Substitutions in a nanobody against a leucyl aminopeptidase

Let us begin with the surface that the nanobody covered. It belonged to a leucyl aminopeptidase from Hyphomicrobiales, and it consisted of several strands and their neighbouring loops, carrying a mixture of aromatic, aliphatic and charged side chains. The complexes were modelled, so every structure and binding outcome here was a prediction rather than a measurement.

The target, possibly a single domain of the enzyme: MAESILPQRQTPKLIVVAAFDRDEEGSLQAVYGPAEQQSEERAIRTAKALAGKHAGAIAWSREANPSIGEYGEPKTLFIGGDVPDME

The starting nanobody: EVQLVESGGGLVQPGRSLTLSCAASGSTMLVIAMGWYRQAPGKQRELVAAIGVSGIRYADSVKGRFTISRDNAKNSIYLQMNSLRPEDTALYYCARIDIFSDGWSYWGQGTQVTVSS

The predicted pose of the binder on its target:
Amino acid sequence: MAESILPQRQTPKLIVVAAFDRDEEGSLQAVYGPAEQQSEERAIRTAKALAGKHAGAIAWSREANPSIGEYGEPKTLFIGGDVPDME
Amino acid sequence: EVQLVESGGGLVQPGRSLTLSCAASGSTMLVIAMGWYRQAPGKQRELVAAIGVSGIRYADSVKGRFTISRDNAKNSIYLQMNSLRPEDTALYYCARIDIFSDGWSYWGQGTQVTVSS
Repeated sequence: MAESILPQRQTPKLIVVAAFDRDEEGSLQAVYGPAEQQSEERAIRTAKALAGKHAGAIAWSREANPSIGEYGEPKTLFIGGDVPDME
Repeated sequence: EVQLVESGGGLVQPGRSLTLSCAASGSTMLVIAMGWYRQAPGKQRELVAAIGVSGIRYADSVKGRFTISRDNAKNSIYLQMNSLRPEDTALYYCARIDIFSDGWSYWGQGTQVTVSS
């Protein structure tokens, strides 16, 4: 089993980044992603770079097993600028 | 608010095809996955197909026969069901998970598919 080599191999994570700009009516629209990232560190770095170019960006993760439709609680890694409300 | 409305179910003979549709109200910019579940009488609800940021997935029992797709302009997903079998008879549900949702948090009312002679 991969557990002895890499911790966390039994419960993979879904790590995503999204970025947003405002349209002519002032509403936020996704201009990047949500797109999967290989690690939380890369996601944070990517979201910070996007926040410098767009109205807002977010990096976010959760434990996930998409093959059986199981998704855990979300964890915010980074928020910069203007992002949609969580509803 | 987010609402999911399924359509396209019906009674069909074995070997025929149906296309299910699921229209989502509200913004879809935060969606990380949408999918189809089904539940037959006396059985547990099971994943049929899903489409999201991690790609497309199918249950083994439907691979090669069903195709999931998404139309972002219409905020909709579809399930093309070919070569239908009596075992596919079930109530089919659309489901959605957003970036901030705790698991599959949005569900439709379901559309019935009945495959019978």

Numbering ran sequentially along each chain, without an antibody scheme. At the outset, M29 and L30 in the binder's CDR1 lay against target F20 and P84, and V53 in CDR2 met target L14 and P34. CDR3 ran along the target strand bearing W60 and R62 and also reached Y71. Each variant was built on, and compared with, the best design up to that point, which we will call the parent.

Variant 1. With M to F at position 29, R to N at position 57 and S to N at position 101, predicted affinity rose sharply. Binder F29 kept target F20 and P84, trading L28 and Q29 for A30. In CDR2, N57 stayed against target S67 and added a hydrogen bond to the P66 backbone. In CDR3, N101 preserved a backbone hydrogen bond to target R62, while its neighbour D102 settled against target E73 and bonded to its backbone. The added bonds may have helped, but no substitution could be credited alone. All three were carried forward.

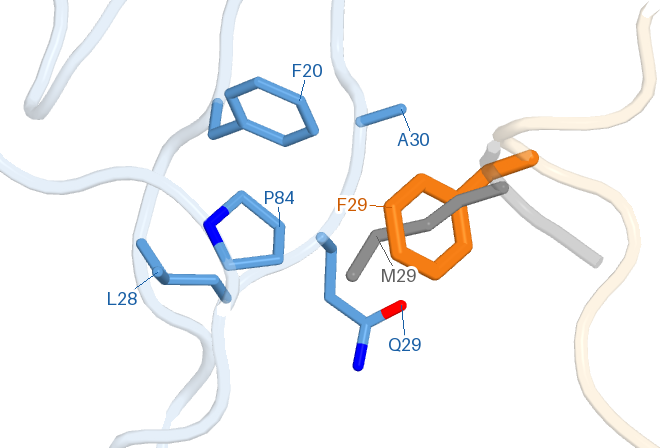
M to F at position 29, with the old side chain in gray, the new one in orange, and target F20, L28, Q29, A30 and P84 in blue. These views use one predicted model apiece and draw its polar contacts as dashes; only those that persist from model to model count as bonds in the text.

Variant 2. N to I at position 57, together with G to T at position 103, sent computed binding far down. Binder I57 touched target P66 and S67, but its hydrocarbon side chain could not supply asparagine's hydrogen bond. In CDR3, G103 had only grazed target R62, Y71 and G72, and threonine found no lasting partner. Binder D102 also lost its hold on target E73. Perhaps glycine allowed a loop shape that branched threonine resisted, though either substitution could have been responsible. The parent stayed.

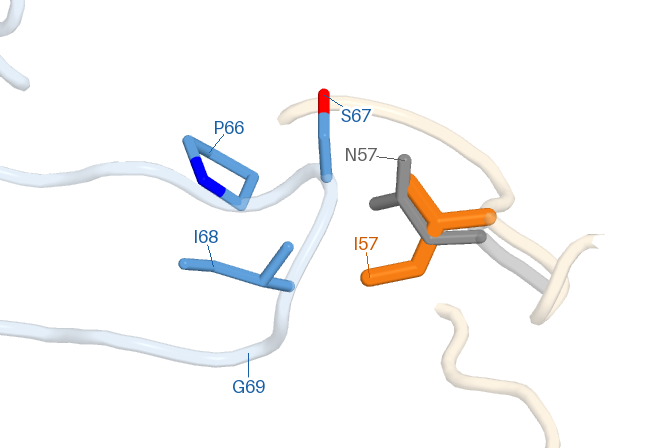
N to I at position 57, beside target P66, S67, I68 and G69.

Variant 3. Next came I to Y at position 32, N to K at position 101 and G to S at position 103, and the result was far less likely to bind, by the model. It could not be placed reliably on the target, leaving only the parent's contacts to reason from. There, I32 in CDR1 rested against target V16 and Y71, where tyrosine may have been too large. Lysine also brought a positive charge near target R62, and the binder's G103 was again replaced. None of these was kept.

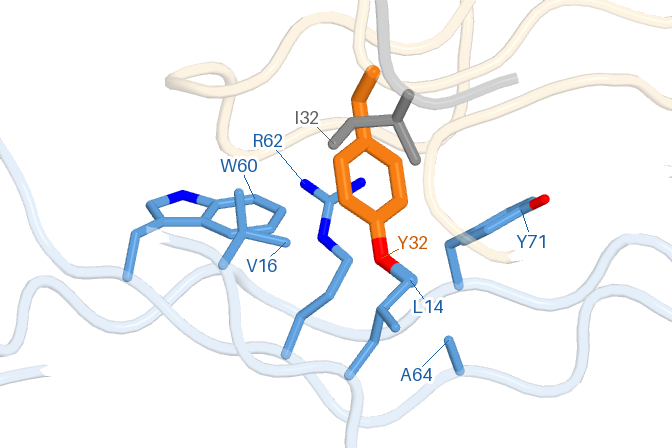
I to Y at position 32, among target residues including V16, W60, R62 and Y71.

Variant 4. L to N at position 30, S to D at position 54 and N to I at position 57 were predicted to impair binding severely. No trustworthy complex emerged. In the parent, binder L30 had leaned on target F20 and S54 on target P66, while N57 bonded to the P66 backbone. Putting polar or charged groups against those nonpolar rings could have been costly, as could removing the bond. The parent was retained.

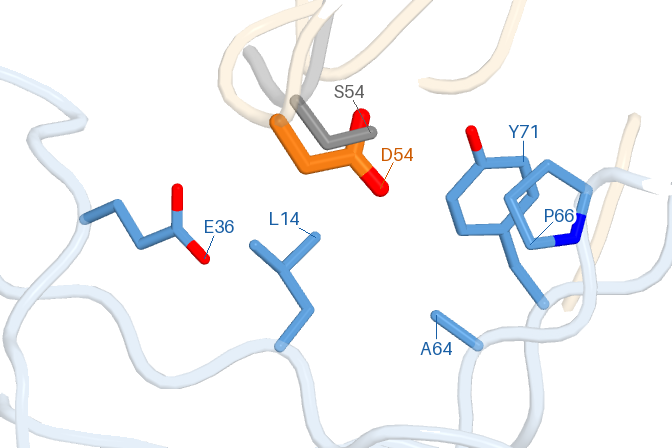
S to D at position 54, with target L14, E36, A64, P66 and Y71.

Variant 5. On its own, N to P at position 57 raised predicted affinity. Proline kept the contact with target S67 but gave up the hydrogen bond to P66, so the contacts did not explain the gain. Its ring restricts the backbone and may have steadied this end of CDR2. Notice that the bond proved dispensable, which made its loss an incomplete explanation for variants 2 and 4. P57 became part of the parent.

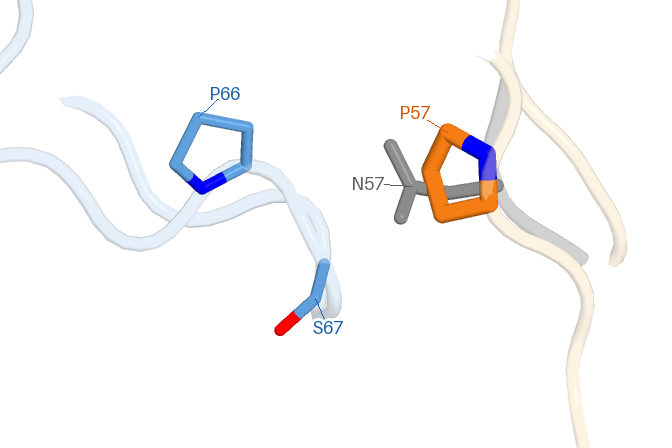
N to P at position 57, next to target P66 and S67.

Variant 6. The pairing of N to L at position 101 with D to N at position 102 was far inferior by the score. Binder L101 retained the backbone bond to target R62, and N102 still lay against target E73 and bonded to its backbone. You might have expected a benefit from removing a negative charge beside that glutamate, and the contacts offered no reason for the drop. Both substitutions were discarded.

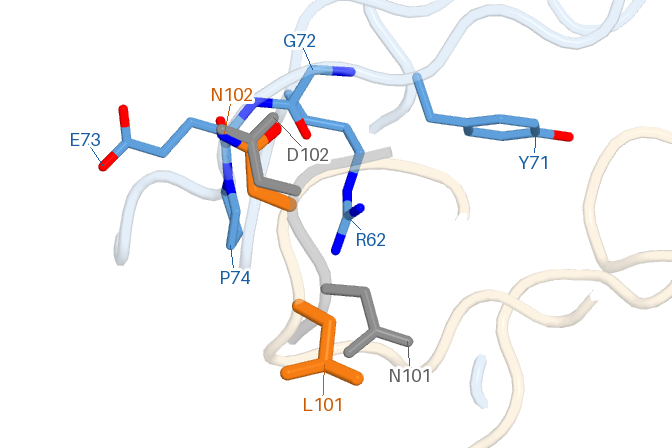
N to L at position 101 and D to N at position 102, with target R62, Y71, G72, E73 and P74.

Variant 7. Computed binding went down steeply with L to E at position 30. The binder's leucine had nestled against target F20 and P34, whereas glutamate made no persistent contact, and binder I99 lost target V16 as well. A carboxylate is costly to take out of water, and this nonpolar patch probably offered nothing in return. Leucine stayed.

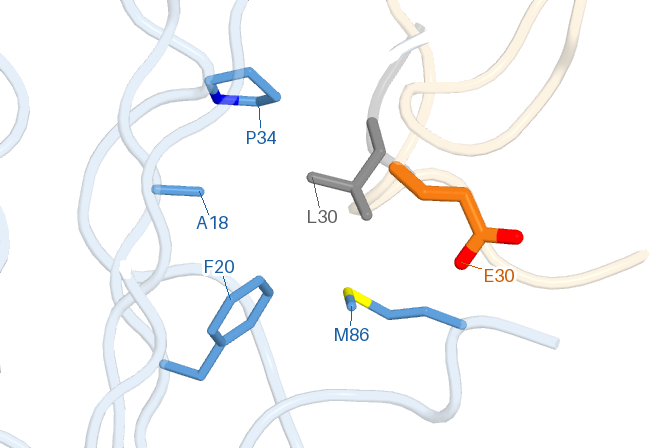
L to E at position 30, near target A18, F20, P34 and M86.

Variant 8. I to Y at position 99 caused a large fall in predicted affinity. This CDR3 residue kept its backbone bond to target R62 and its contact with W60, but it left V16 and reached I58 and M86 instead. Meanwhile binder I32 gained target W60, and binder L30 lost target P34. The likely lesson was one of shape, with compact isoleucine fitting the face of these strands better than a long, hydroxyl-tipped ring. The parent kept I99.

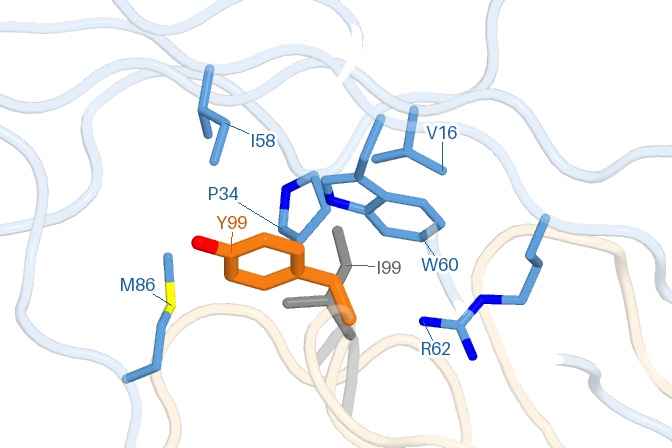
I to Y at position 99, with target V16, P34, I58, W60, R62 and M86.

Variant 9. F to M at position 29 and F to H at position 100 were together predicted to improve binding. The flexible methionine, back in its starting place, regained target L28 and Q29 while holding F20, A30 and P84. In CDR3, H100 touched target W60 and M86, where the parent's phenylalanine had reached only M86. Binder L30 shifted from target P34 to P84, binder I32 and I99 gained target R62 and I58 respectively, and binder D102 lost its bond to the E73 backbone. Broader packing plausibly lay behind the gain, although the two substitutions were not separated. Both entered the parent.

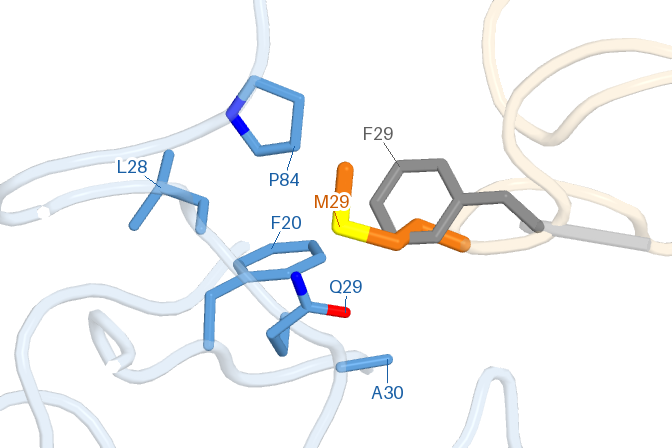
F to M at position 29, with target F20, L28, Q29, A30 and P84.

Variant 10. S to Q at position 54 left computed binding essentially unchanged. The binder's serine already formed a hydrogen bond to target E36 and touched P66. Glutamine did the same, and also reached target L14 and bonded to the K13 backbone. Binder I32 exchanged target V16 for L14, and binder P57 gained target P66. The cost of ordering a longer side chain may have cancelled the extra contacts. Serine remained.

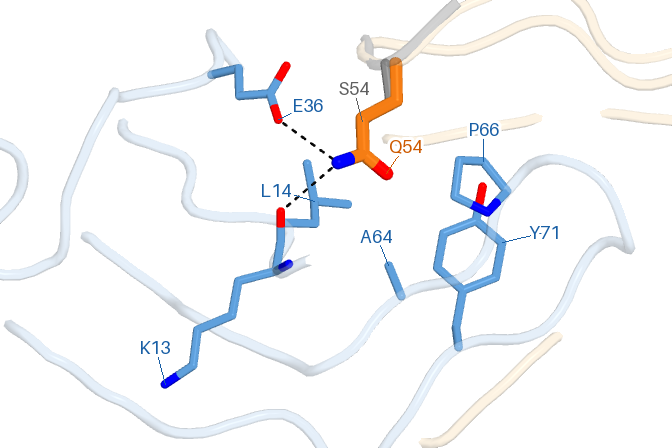
S to Q at position 54, among target residues including K13, L14, E36 and P66.

Variant 11. After L to F at position 30, the nanobody was less likely to bind, by the model. The ring kept target F20 and P84 and added M86, and binder H100 and D102 gained bonds to the target backbone. However, binder M29 lost target L28, and binder I32 lost target V16 and R62. The larger residue seemed to make its contacts at its neighbours' expense. The setback was milder than with glutamate, as would suit a nonpolar site, but the parent kept leucine.

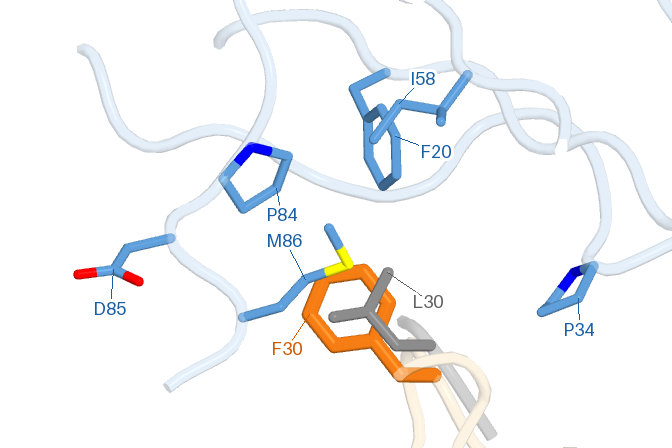
L to F at position 30, with target residues including F20, P34, P84 and M86.

Variant 12. With I to E at position 99, predicted affinity fell heavily, and the model found no dependable binding arrangement. The parent's isoleucine had sat against target V16, I58 and W60. Glutamate presumably placed a charge on that hydrophobic surface, and nearby target R62 apparently did not compensate. Taken with variant 8, this suggested that both shape and nonpolar character mattered here. I99 was retained.

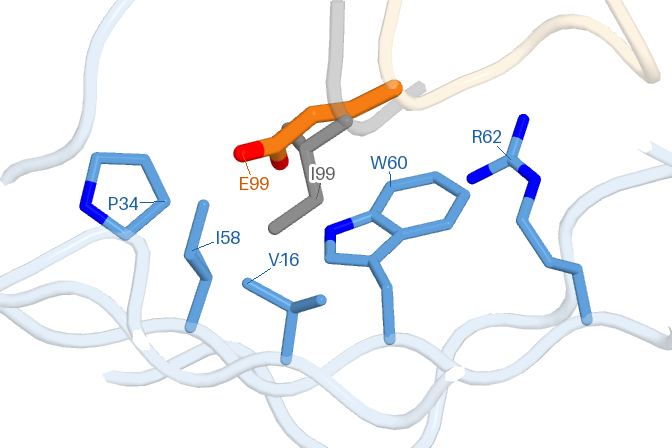
I to E at position 99, with the variant overlaid on the parent's pose beside target V16, P34, I58, W60 and R62.

Variant 13. Combining M to S at position 29 with I to E at position 97 gave a design much inferior by the score. Its position on the target was uncertain. Serine was probably too short to replace binder M29 across the patch around target F20 and P84, and glutamate put a charge where I97 in CDR3 had rested on target Y71. Either loss could have sufficed, and neither substitution went forward.

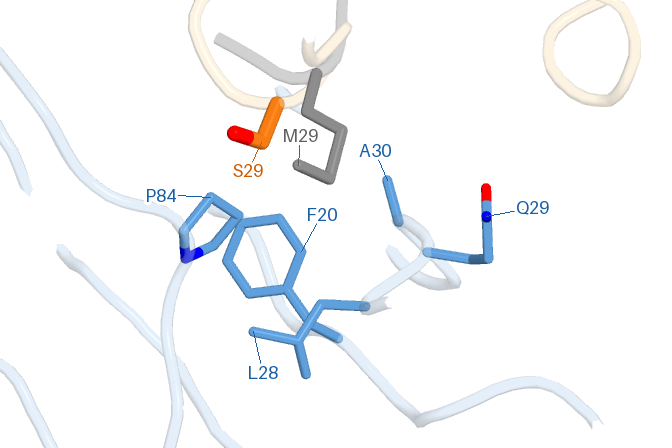
M to S at position 29, shown with target F20, L28, Q29, A30 and P84.

Variant 14. M to S at position 29, this time with L to V at position 30, was predicted to impair binding greatly. Again there was no reliable complex to inspect. The parent's M29 and L30 had jointly covered target F20 and P84, so shortening both may have loosened CDR1 from that patch. Valine was never tried alone, and its share of the damage remained unknown. The parent stood.

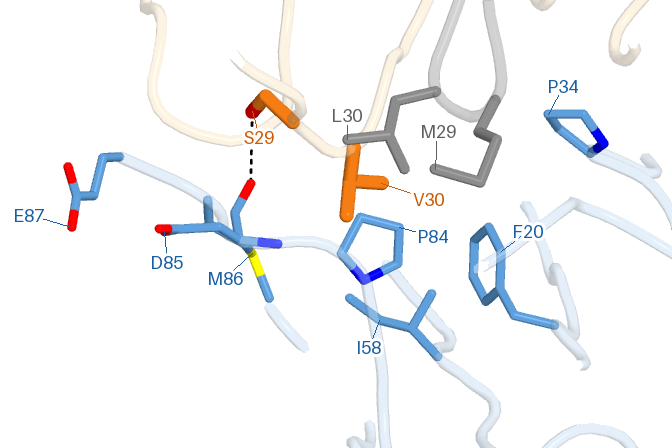
M to S at position 29 and L to V at position 30, with target residues including F20, P34, P84 and M86.

Variant 15. H to E at position 100 drove computed binding down by a wide margin, with no convincing placement of the binder. Histidine had lain against target W60 and M86. Both it and the earlier phenylalanine offered a flat ring, whereas glutamate offered a negative charge, possibly unwelcome near target D85 and E87. H100 stayed in place.

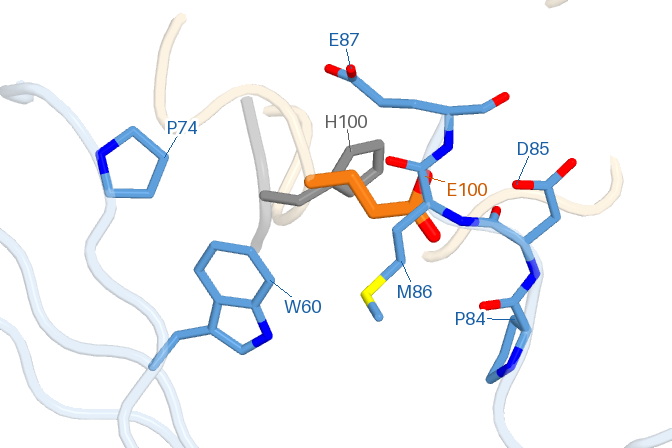
H to E at position 100, with the variant superimposed on the parent's pose near target W60, P74, P84, D85, M86 and E87.

Variant 16. V to W at position 53 and D to N at position 102 made binding far less likely, by the model. The binder's valine had fitted against target L14 and P34, while tryptophan left L14 and lay on P34 and A35. Binder N102 bonded to the target E73 backbone but lost P74. Farther away, framework Y37 lost its bond to the target G69 backbone, and binder H100 lost target W60. The bulky indole may have shifted the binder, although N102 had also appeared in the unfavourable variant 6. Neither was adopted.

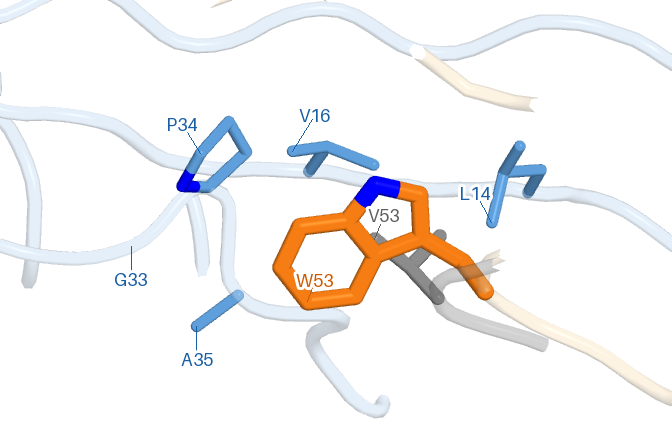
V to W at position 53, with target L14, V16, G33, P34 and A35.

Variant 17. I to L at position 32, P to T at position 57 and D to R at position 102 lowered predicted affinity drastically. Binder L32 swapped target V16 for L14, T57 still touched target S67, and R102 formed a salt bridge with target E73 in place of aspartate's packing against E73 and P74. Binder S54 lost its bond to target E36, and binder I99 traded target I58 for P34. Whichever substitution did the harm, pairing opposite charges did not rescue the combination, and the parent was unchanged.

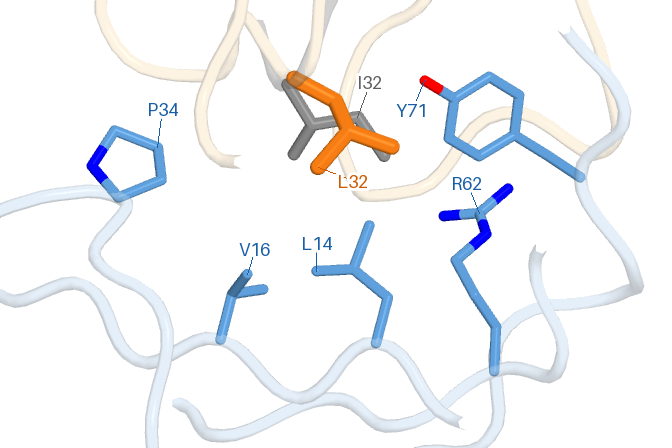
I to L at position 32, with target L14, V16, P34, R62 and Y71.

The best design overall was therefore variant 9, with predicted binding far above that of the start. It differed by R to P at position 57, F to H at position 100 and S to N at position 101.

Its sequence: EVQLVESGGGLVQPGRSLTLSCAASGSTMLVIAMGWYRQAPGKQRELVAAIGVSGIPYADSVKGRFTISRDNAKNSIYLQMNSLRPEDTALYYCARIDIHNDGWSYWGQGTQVTVSS

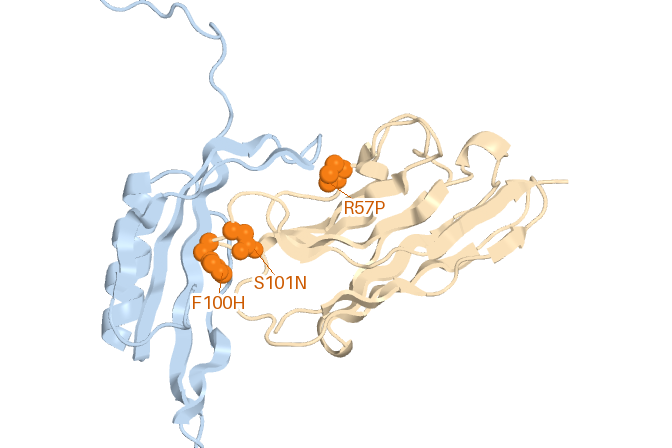
The whole final complex, with the target in pale blue, the binder in pale orange and the side chains that differed from the start as orange spheres.

So what did this target want from a binder? The predictions favoured nonpolar side chains of the right size: isoleucine at binder position 99 against target V16, I58 and W60, and leucine at 30, beside a large hydrophobic residue such as methionine at 29, over target F20 and P84. They also favoured a ring at 100, histidine in the best design, against target W60 and M86, and proline at 57 beside target S67. Position 54 accepted serine or glutamine, each bonding to target E36.

Around these, the binder's backbone at 99 and 101 bonded to target R62, and its Y37 and W104 to the backbone of target G69. Keeping the binder's I32, V53, I97, D102 and G103 looked prudent, although they were changed only in combinations. The predictions argued against glutamate at 30, 99 or 100, aromatic bulk at 30 or 99, and shortening 29 and 30 together. They also gave no reason to pursue an extra hydrogen bond or salt bridge at the expense of the surrounding packing.